Target, rubrerythrin from Rhodobacterales: MSQPDQTYLAKLLLYYEEEIEGEAYFEGLARRFPDPAQHKRLMLLAQVERHAAAGVAPLVAQYALSPRSVESLTASGHEQARRAPGTWAGLLDEMNRTYPAYLAAFEALEAMGPEADQPRLRFLTGHEVAALEYLALENTGDAQSYAPLERYLASAPVLA
Starting design, a 64-residue minibinder: FDFDFDDDDDDDDDERYAREVARIKAAAAGLSPERAKIIAPLLGGRKYSRRTVLRLIKYILASR

A model of the two together, with the target as the first chain:
Amino acid sequence: MSQPDQTYLAKLLLYYEEEIEGEAYFEGLARRFPDPAQHKRLMLLAQVERHAAAGVAPLVAQYALSPRSVESLTASGHEQARRAPGTWAGLLDEMNRTYPAYLAAFEALEAMGPEADQPRLRFLTGHEVAALEYLALENTGDAQSYAPLERYLASAPVLA
Amino acid sequence: FDFDFDDDDDDDDDERYAREVARIKAAAAGLSPERAKIIAPLLGGRKYSRRTVLRLIKYILASR
């Protein structure tokens, strides 16, 4: 019995794991930023990571992929949070520099995946789109910059 | 001996980008005000490459 494309499956698993790691990362960051508006935005980003992971978890199960333990991924995310910039401006600068490549990576994963997987893969890409929409608003000082994150949390994969 | 392509490619790239911007502005008319206010800073800003801006806006418009 032939296997699905191994490169696709490896990246799907890695990106799923990175969402779990990413939830822990933003939760860890939120502890370092007590300003209520900053804390709220970081906790929403954590929830966005969890929501994305939940949206692709059925593909991970369908292909019988074996993620690293949640404990290990959580520890890694918390360690990355301890090493992140300690100022809001520095954190935003890092995100603005690095997140465009993540969007490109998720788009590339869509191009690798079978048609049947596309609704969930588009949902996965959607979390990075929401994060970049948030950044675009945050970069302008918009007081409601978090709205794209809330919109994503209210959404689900379009499976029909 | 001929190195005739890079400067002309820049002008062609600017014109192609301008056409994409025009398409984006027309399509953005259907967005909610909240989403529409993201488009202009992305098109006018310098934080992201043109390729990144076009990629992001493609997804924004597709998720209307």
């Amino acid at each position: 019995m032939s296997q699905p494309d191994q490169t696709y499956l490896a990246k799907l698993l890695l990106y799923y794991e990175e969402e779990i790691e990413g939830e822990a990362y933003f939760e860890g960051l939120a502890r370092r930023f007590p300003d209520p508006a900053q804390h709220k935005r970081l906790m929403l980003l954590a929830q966005v990571e969890r929501h994305a992971a939940a949206g692709v978890a059925p593909l991970v199960a369908q292909y019988a992929l074996s993620p690293r333990s949640v404990e290990s991924l959580t520890a890694s995310g918390h360690e990355q949070a301890r090493r992140a910039p300690g100022t809001w401006a520095g954190l935003l600068d890092e995100m603005n520099r690095t997140y465009p490549a993540y969007l490109a990576a998720f788009e590339a994963l869509e191009a690798m995946g079978p048609e049947a997987d596309q609704p969930r893969l588009r949902f996965l890409t959607g979390h990075e789109v929401a994060a970049l929409e948030y950044l675009a608003l945050e970069n302008t000082g918009d007081a409601q910059s978090y709205a794209p994150l809330e919109r994503y949390l209210a959404s689900a994969p379009v499976l029909a | 001996f001929d190195f005739d392509f890079d400067d002309d490619d820049d002008d062609d790239d600017d014109e192609r980008y301008a056409r994409e911007v025009a398409r984006i502005k027309a399509a953005a008319a259907g967005l909610s005000p909240e989403r529409a206010k993201i488009i202009a800073p992305l098109l006018g800003g310098r934080k992201y490459s043109r390729r990144t801006v076009l990629r992001l806006i493609k997804y924004i418009l597709a998720s209307r």

The structures and the verdicts on binding given here were all computed, and none was measured.

## Mutant 1: positions 38 and 58

The first mutant carried alanine in place of Ile38 and arginine in place of Lys58. Once these substitutions were made, the interaction with the target was predicted to be undermined relative to the parent, here the starting design. Ile38, on the binder's second helix, had packed against the target's Glu133 and Leu137; Ala38 still touched both, but with a smaller side chain. Lys58, on the third helix, had formed a salt bridge with the target's Glu107, whereas Arg58 made no steady contact. Less buried surface and a lost ion pair probably both counted, though the two were not separated. The parent was retained.

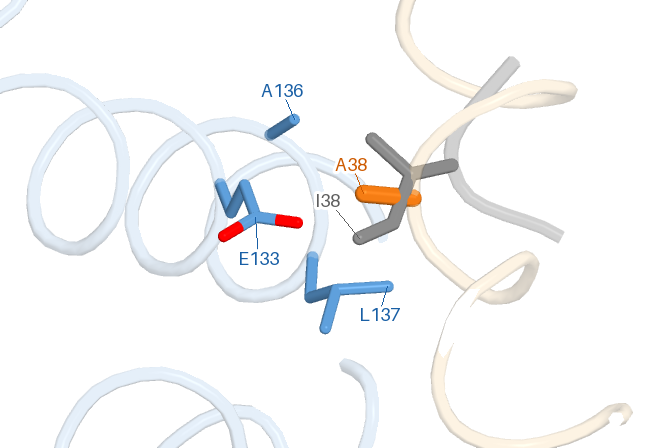
Close-up of alanine in place of Ile38, with the old side chain in gray, the new one in orange and the target's Glu133, Ala136 and Leu137 in blue. Each close-up shows one of several predicted models, with close polar atoms joined by dashes; the description keeps to bonds found in a majority of the models.

## Mutant 2: positions 41, 48 and 59

This mutant combined alanine in place of Pro41, phenylalanine in place of Tyr48 and arginine in place of Tyr59. In this variant, the binder's hold on the target was predicted to be stronger. On helix 2, Pro41 had packed on the target's Thr140, and Ala41 packed on Ala136 instead. In the loop between helices 2 and 3, Tyr48 had hydrogen-bonded to Asn96 and packed on Asn96 and Pro100. Phe48 gave up the hydrogen bond but also reached Leu132, Leu135 and Ala136. On helix 3, Tyr59 had packed broadly and hydrogen-bonded to Glu110; Arg59 touched fewer residues but formed salt bridges with Glu107 and Glu110. The gain plausibly came from greasy contacts at 48 and opposite charges at 59, but the three substitutions were not tested apart. All three were carried forward into the new parent.

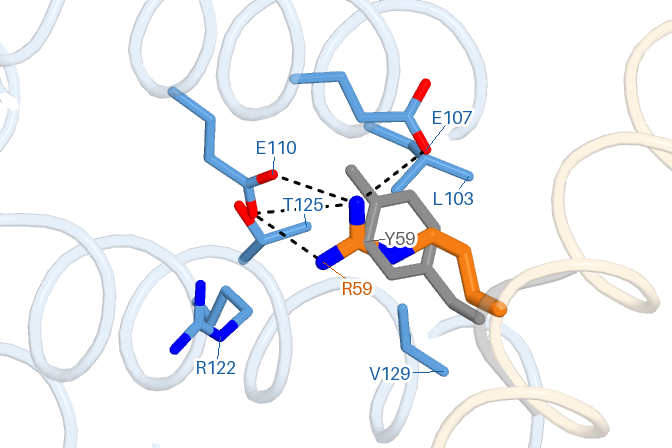
Close-up of arginine in place of Tyr59, with the target's Leu103, Glu107, Glu110, Arg122, Thr125 and Val129.

## Mutant 3: positions 7 and 56

Here glutamate stood in place of Asp7 and valine in place of Leu56. In this variant, the interaction with the target was predicted to be strengthened again. Position 7 lies in the binder's N-terminal loop and had no steady target contact with either residue. Leu56, on helix 3, had packed on the target's Leu103, Val129 and Leu132; the smaller Val56 kept only Leu132. Fewer contacts do not explain a better result, so its cause remains open. Both substitutions joined the parent, which now carried Glu7, Ala41, Phe48, Val56 and Arg59.

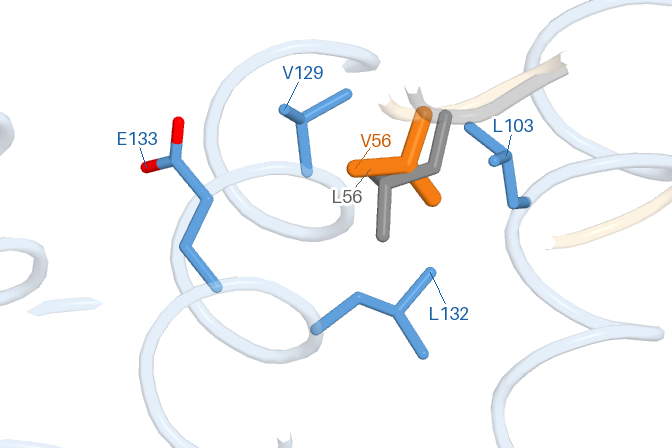
Close-up of valine in place of Leu56, with the target's Leu103, Val129, Leu132 and Glu133.

## Mutant 4: positions 35, 41 and 59

This mutant had phenylalanine in place of Arg35, valine in place of Ala41 and tyrosine in place of Arg59. With these substitutions, the binder was predicted to hold the target about as firmly as the parent did. Arg35, on helix 2, had sat near the like-charged Arg151 of the target; Phe35 packed on that residue instead. Val41 kept the contact with Ala136. Tyr59 lost the salt bridges with Glu107 and Glu110, but packed on Arg122, Thr125, Gly126 and Val129 and hydrogen-bonded to the backbone of Arg122 and Gly126. These gains and losses may have offset one another. The parent was left unchanged.

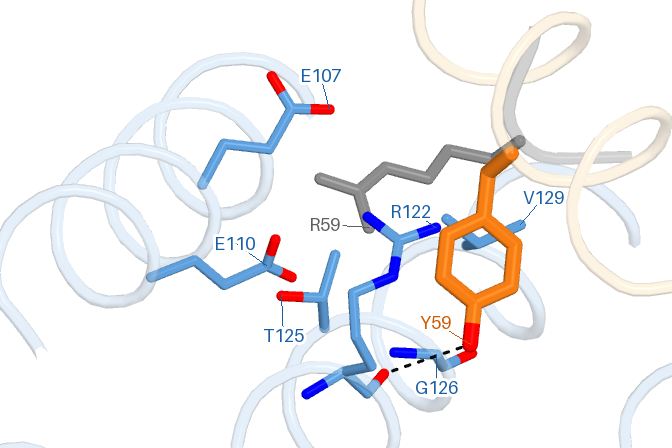
Close-up of tyrosine in place of Arg59, with the target's Glu107, Glu110, Arg122, Thr125, Gly126 and Val129.

## Mutant 5: positions 42, 55 and 59

Valine in place of Leu42, tyrosine in place of Arg55 and serine in place of Arg59 were introduced together. The affinity predicted for this combination trailed that of the parent by a wide margin. Leu42, on helix 2, had packed on the target's Ala136, and the shorter Val42 made only marginal contact. On helix 3, Arg55 had paired with Glu107; Tyr55 offered a hydrogen bond there and still packed on Leu103 and Ala104. Ser59 kept a hydrogen bond to Glu107 but no contact with Glu110. Losing two positive charges beside acidic target residues was a likely handicap. The parent stayed in place.

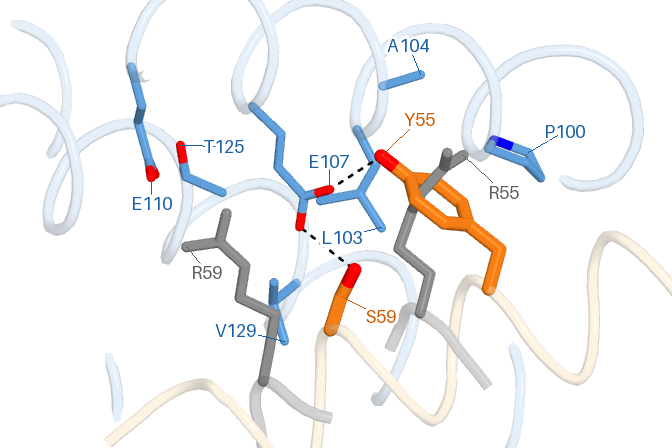
Close-up of serine in place of Arg59 and tyrosine in place of Arg55, with the target's Pro100, Leu103, Ala104, Glu107, Glu110, Thr125 and Val129.

## Mutant 6: positions 38 and 48

The substitutions were methionine in place of Ile38 and serine in place of Phe48. With both made, recognition of the target was predicted to deteriorate severely. In the parent, Ile38 packed on Glu133 and Leu137, while Phe48 covered Asn96, Pro100, Leu132, Leu135 and Ala136. The mutant's predicted complex was too uncertain for new contacts to be read. Serine is small and polar, and so probably a poor substitute for phenylalanine on this largely nonpolar patch. Neither substitution was kept.

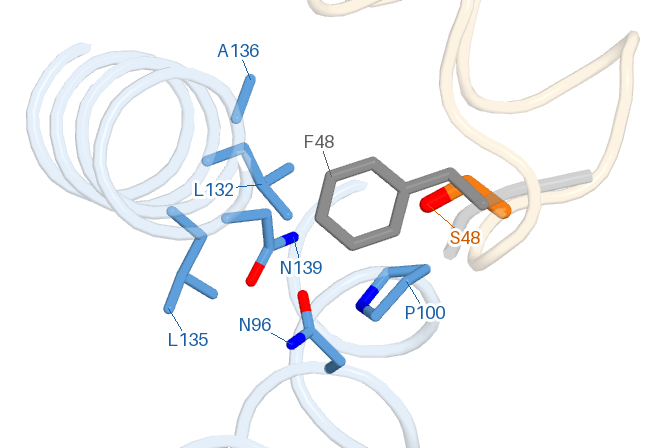
Close-up of serine in place of Phe48, with the target's Asn96, Pro100, Leu132, Leu135, Ala136 and Asn139.

## Mutant 7: positions 38, 47 and 55

This mutant joined histidine in place of Ile38, leucine in place of Lys47 and histidine in place of Arg55. Once these were made, the interaction with the target was predicted to be undermined. His38 kept Leu137 and gained Pro148, but lost Glu133. In the loop, Leu47 packed on Asn96 and Asn139 just as Lys47 had. His55 hydrogen-bonded to Glu107 in place of arginine's salt bridge and no longer touched Leu103 or Ala104. The weaker pairing with Glu107 may have contributed. The parent was kept.

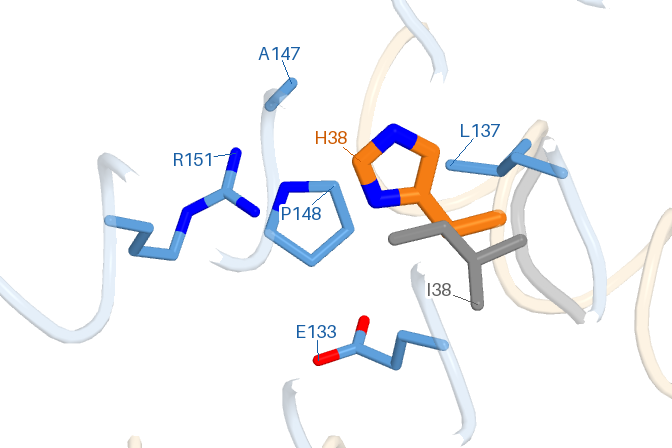
Close-up of histidine in place of Ile38, with the target's Glu133, Leu137, Ala147, Pro148 and Arg151.

## Mutant 8: positions 37, 41 and 56

Arginine in place of Lys37, tyrosine in place of Ala41 and isoleucine in place of Val56 made up this mutant. In this variant, the binder's hold on the target was predicted to be far weaker. Lys37, on helix 2, had formed a salt bridge with the target's Asp142 and packed on Leu137; Arg37 kept only the salt bridge. Tyr41 added contacts with Asn139 and Thr140, including a hydrogen bond to Asn139, and Ile56 still packed on Leu132. Meanwhile the unchanged Phe48 lost Leu135 and Ala136. The bulk of Tyr41 may have disturbed the fit nearby. None of the three was carried forward.

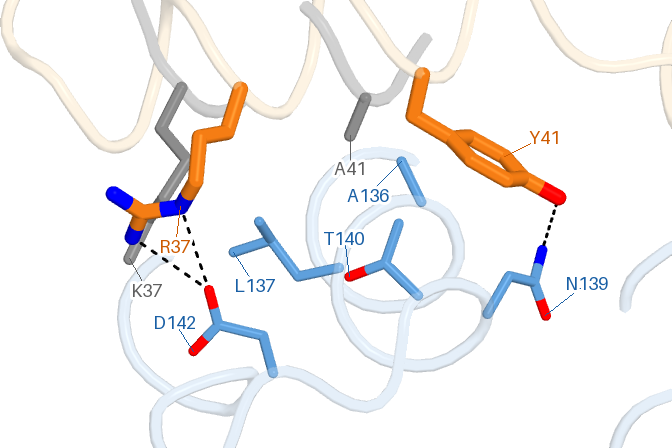
Close-up of tyrosine in place of Ala41 and arginine in place of Lys37, with the target's Ala136, Leu137, Asn139, Thr140 and Asp142.

## Mutant 9: positions 48, 55 and 59

The changes were tryptophan in place of Phe48, phenylalanine in place of Arg55 and lysine in place of Arg59. In this variant, the interaction with the target was predicted to be greatly weakened. Trp48 hydrogen-bonded to Asn96 and kept most of phenylalanine's packing, losing only Ala136. Phe55 packed on Leu103, Ala104 and Glu107 but could not form a salt bridge. Lys59 paired with Glu107 and no longer with Glu110. Weaker charge pairing fits the direction of the result, though the contacts hardly account for its size. The parent stood.

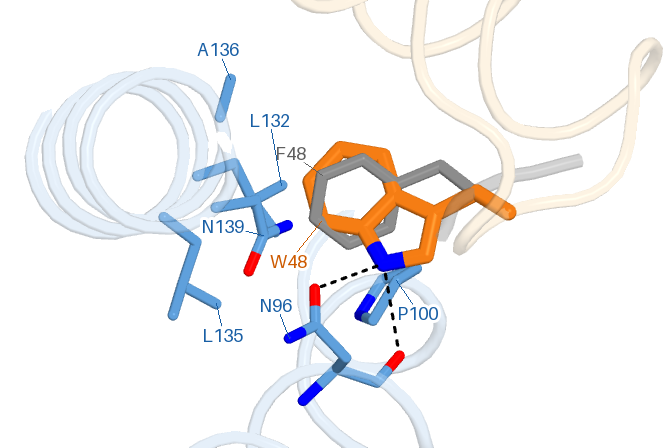
Close-up of tryptophan in place of Phe48, with the target's Asn96, Pro100, Leu132, Leu135, Ala136 and Asn139.

## Mutant 10: positions 38, 42 and 48

This mutant bore lysine in place of Ile38, alanine in place of Leu42 and methionine in place of Phe48. With these substitutions, the binder was predicted to hold the target much less firmly. All three parent residues had packed on the target, with Leu42 and Phe48 meeting at Ala136. No reliable arrangement was predicted for the mutant, so the replacements' contacts are unknown. A charge at 38 and a smaller side chain at 42 probably suited these packing positions poorly. The parent was retained.

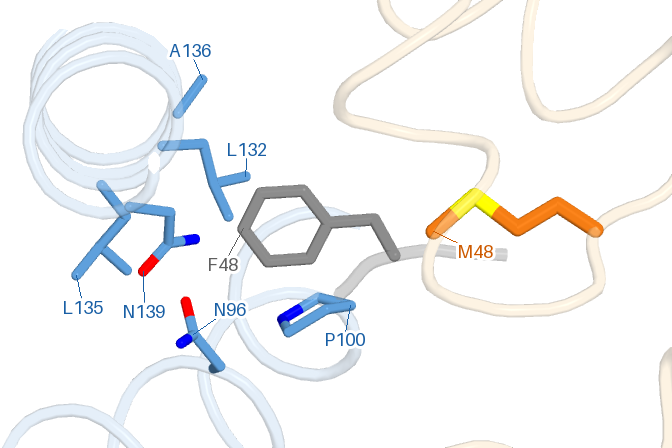
Methionine in place of Phe48, laid onto the earlier design's pose, with the target's Asn96, Pro100, Leu132, Leu135, Ala136 and Asn139.

## Mutant 11: positions 34 and 48

Alanine in place of Glu34 was paired with aspartate in place of Phe48. The affinity predicted for this pair fell far short of the parent's. Glu34, on helix 2, had formed a salt bridge with the target's Arg151, which alanine cannot do. Aspartate at 48 would set a negative charge against the patch around Leu132 and Leu135, a likely penalty. The prediction gave no dependable placement, so this rests on the parent's contacts. Neither substitution was kept.

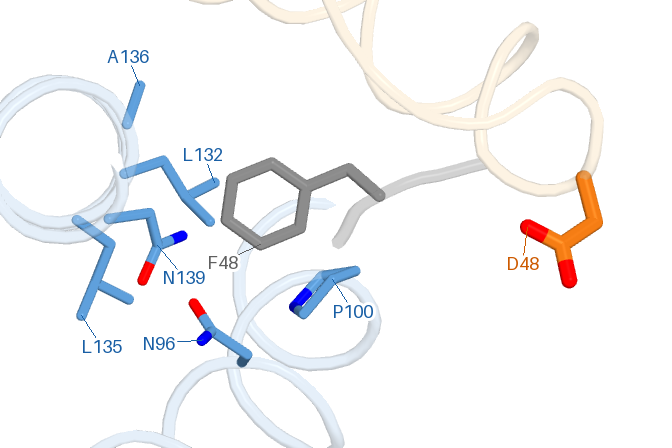
Aspartate in place of Phe48, laid onto the earlier design's pose, with the target's Asn96, Pro100, Leu132, Leu135, Ala136 and Asn139.

## Mutant 12: positions 37, 48 and 52

Tyrosine in place of Lys37, proline in place of Phe48 and isoleucine in place of Thr52 were combined. With all three made, recognition of the target was predicted to deteriorate markedly. Lys37 had paired with Asp142, Phe48 had covered its broad patch, and Thr52, at helix 3, had packed on Pro100. The new complex was not predicted clearly enough to show what replaced these contacts. Tyrosine carries no positive charge for Asp142, and proline lacks an aromatic ring; either may have contributed. The parent was unchanged.

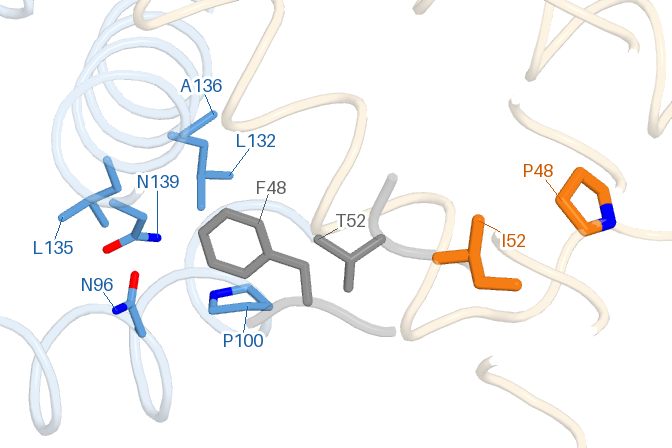
Proline in place of Phe48 and isoleucine in place of Thr52, laid onto the earlier design's pose, with the target's Asn96, Pro100, Leu132, Leu135, Ala136 and Asn139.

## Mutant 13: positions 38, 41 and 48

The mutant contained threonine in place of Ile38, glycine in place of Ala41 and leucine in place of Phe48. Once these were made, the interaction with the target was predicted to be severely undermined. Thr38 kept Glu133 but lost Leu137, and Gly41 made only glancing contact with Ala136 and Thr140. Leu48 touched Asn96 and Leu132, having lost Pro100, Leu135 and Ala136. Reduced nonpolar packing at all three positions is the likely reason. The parent remained.

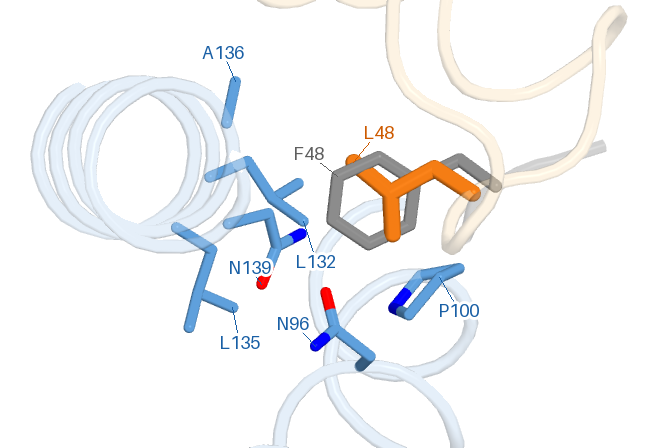
Close-up of leucine in place of Phe48, with the target's Asn96, Pro100, Leu132, Leu135, Ala136 and Asn139.

## Mutant 14: positions 34, 48 and 59

Arginine in place of Glu34, isoleucine in place of Phe48 and glutamine in place of Arg59 came together here. In this variant, the binder's hold on the target was predicted to be far weaker. Arginine at 34 would face the target's Arg151 with like charge, and uncharged glutamine could not replace the salt bridges of Arg59 with Glu107 and Glu110. Poorer electrostatics were therefore a probable cause, although the binding arrangement itself was left unresolved. The parent was kept.

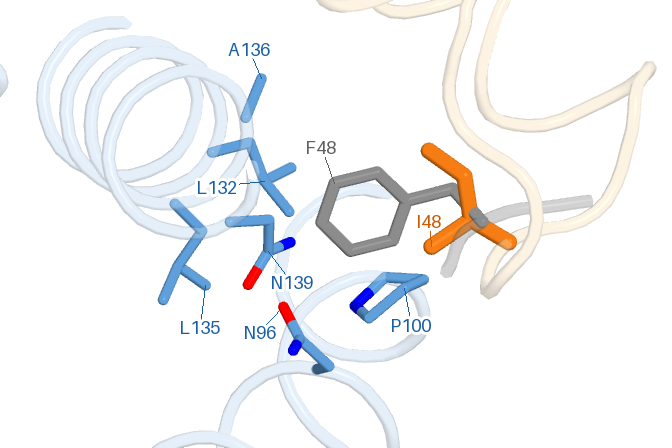
Isoleucine in place of Phe48, laid onto the earlier design's pose, with the target's Asn96, Pro100, Leu132, Leu135, Ala136 and Asn139.

## Mutant 15: positions 38, 48 and 59

This mutant featured phenylalanine in place of Ile38, tyrosine in place of Phe48 and serine in place of Arg59. In this variant, the interaction with the target was predicted to be greatly weakened. Tyr48 restored the starting residue, while Ser59 removed the charge that had paired with Glu107 and Glu110. That loss may have mattered, but uncertain placement of the binder left the contacts of all three replacements unknown. No substitution was adopted.

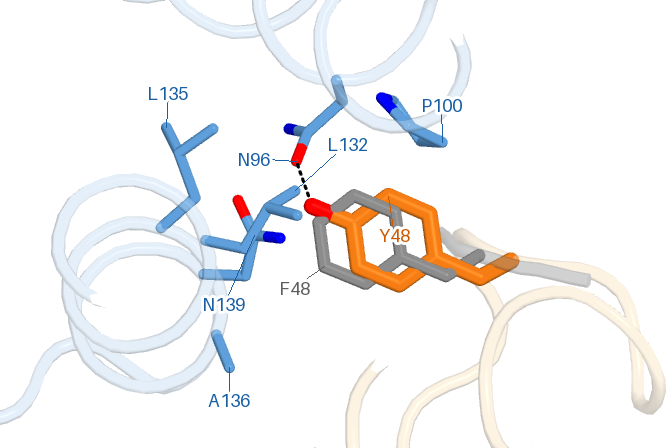
Close-up of tyrosine in place of Phe48, with the target's Asn96, Pro100, Leu132, Leu135, Ala136 and Asn139.

## Mutant 16: positions 34, 42 and 55

Aspartate in place of Glu34, arginine in place of Leu42 and glutamate in place of Arg55 were introduced. With these, the binder was predicted to hold the target much less firmly. Aspartate kept the negative charge opposite Arg151 on a shorter side chain. Arginine replaced a nonpolar residue that had packed on Ala136, and glutamate at 55 put like charge near Glu107, probably an unfavorable exchange. No trustworthy contacts emerged to test that reading. The parent stayed as it was.

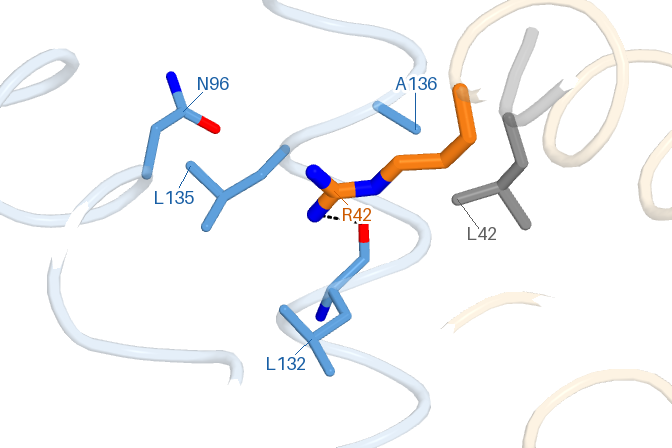
Close-up of arginine in place of Leu42, with the target's Asn96, Leu132, Leu135 and Ala136.

## Mutant 17: positions 34, 48 and 59

Serine in place of Glu34, leucine in place of Phe48 and glutamine in place of Arg59 formed this mutant. Its predicted affinity trailed the parent's by a wide margin. Serine and glutamine are uncharged, so the salt bridges with Arg151, Glu107 and Glu110 could not be kept, a likely cause of weakening. The modelled complex was again too unsure to reveal how Leu48 sat. The parent was retained.

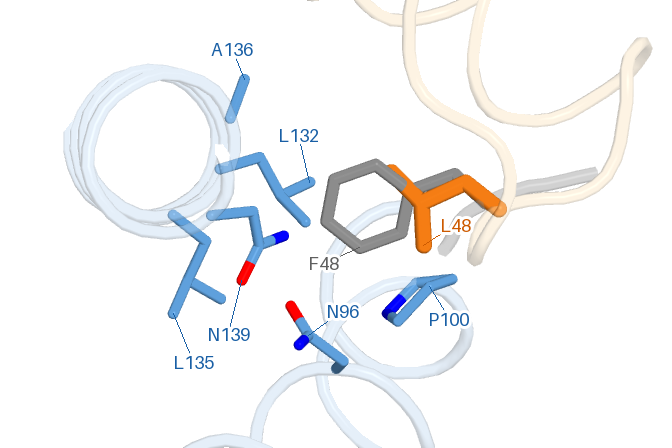
Leucine in place of Phe48, laid onto the earlier design's pose, with the target's Asn96, Pro100, Leu132, Leu135, Ala136 and Asn139.

## Mutant 18: positions 37, 48 and 56

The substitutions were arginine in place of Lys37, tyrosine in place of Phe48 and leucine in place of Val56. With them made, recognition of the target was predicted to deteriorate. Arg37 kept the salt bridge with Asp142 but lost Leu137. Tyr48 regained a hydrogen bond to Asn96 and packed on Asn96, Pro100 and Leu132, without Leu135 or Ala136. Leu56 added Val129 to Leu132. The lost nonpolar contacts at 37 and 48 may have outweighed these gains. The parent was not replaced.

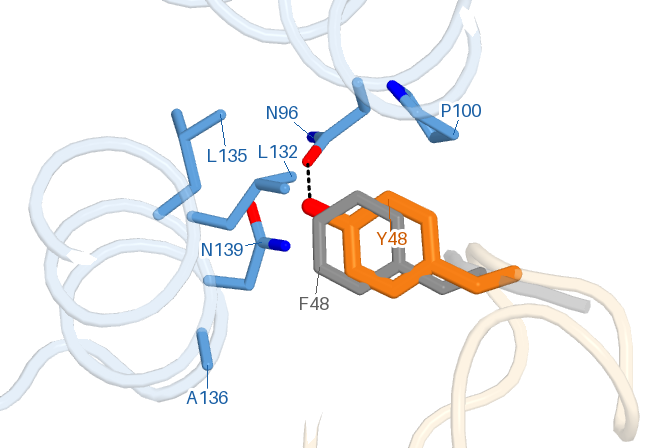
Close-up of tyrosine in place of Phe48, with the target's Asn96, Pro100, Leu132, Leu135, Ala136 and Asn139.

## Final design and what the target wants

The best design overall was mutant 3, predicted to bind better than the starting design, from which it differs by Glu7, Ala41, Phe48, Val56 and Arg59: FDFDFDEDDDDDDDERYAREVARIKAAAAGLSPERAKIIAALLGGRKFSRRTVLRVIKRILASR

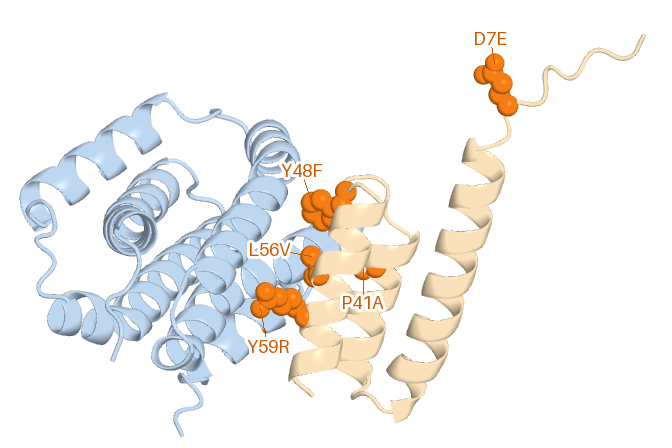
The whole final complex, with the target in pale blue, the binder in pale orange and the side chains that differ from the start as orange spheres.

The predictions favor a nonpolar center flanked by matched charges. At the center, binder position 48 faces the target's Asn96, Pro100, Leu132, Leu135 and Ala136, and phenylalanine is the residue to keep: every mutant that replaced it fared worse, whether with polar, aliphatic or other aromatic residues. Isoleucine at 38 and leucine at 42 likewise appeared only in replacements that lost ground. Position 41 seems to want something small; valine was tolerated in a neutral combination, while glycine and tyrosine sat in much weaker ones. Valine at 56 is favored, though the contacts do not show why.

Around this center, the predictions favor glutamate at 34 for Arg151, lysine at 37 for Asp142 and Leu137, and arginine at 55 for Glu107. Arginine at 59 suits Glu107 and Glu110, but tyrosine there was part of the neutral mutant, so charge is not the only workable answer. Serine, glutamine and lysine at 59 all occurred in much weaker combinations.

What to avoid, on these predictions, is polar or charged residues at 48, lost or reversed charge at 34 and 55, and trimmed packing at 42. Since every mutant changed at least two positions, these are preferences drawn from combinations, not the proven effects of single residues.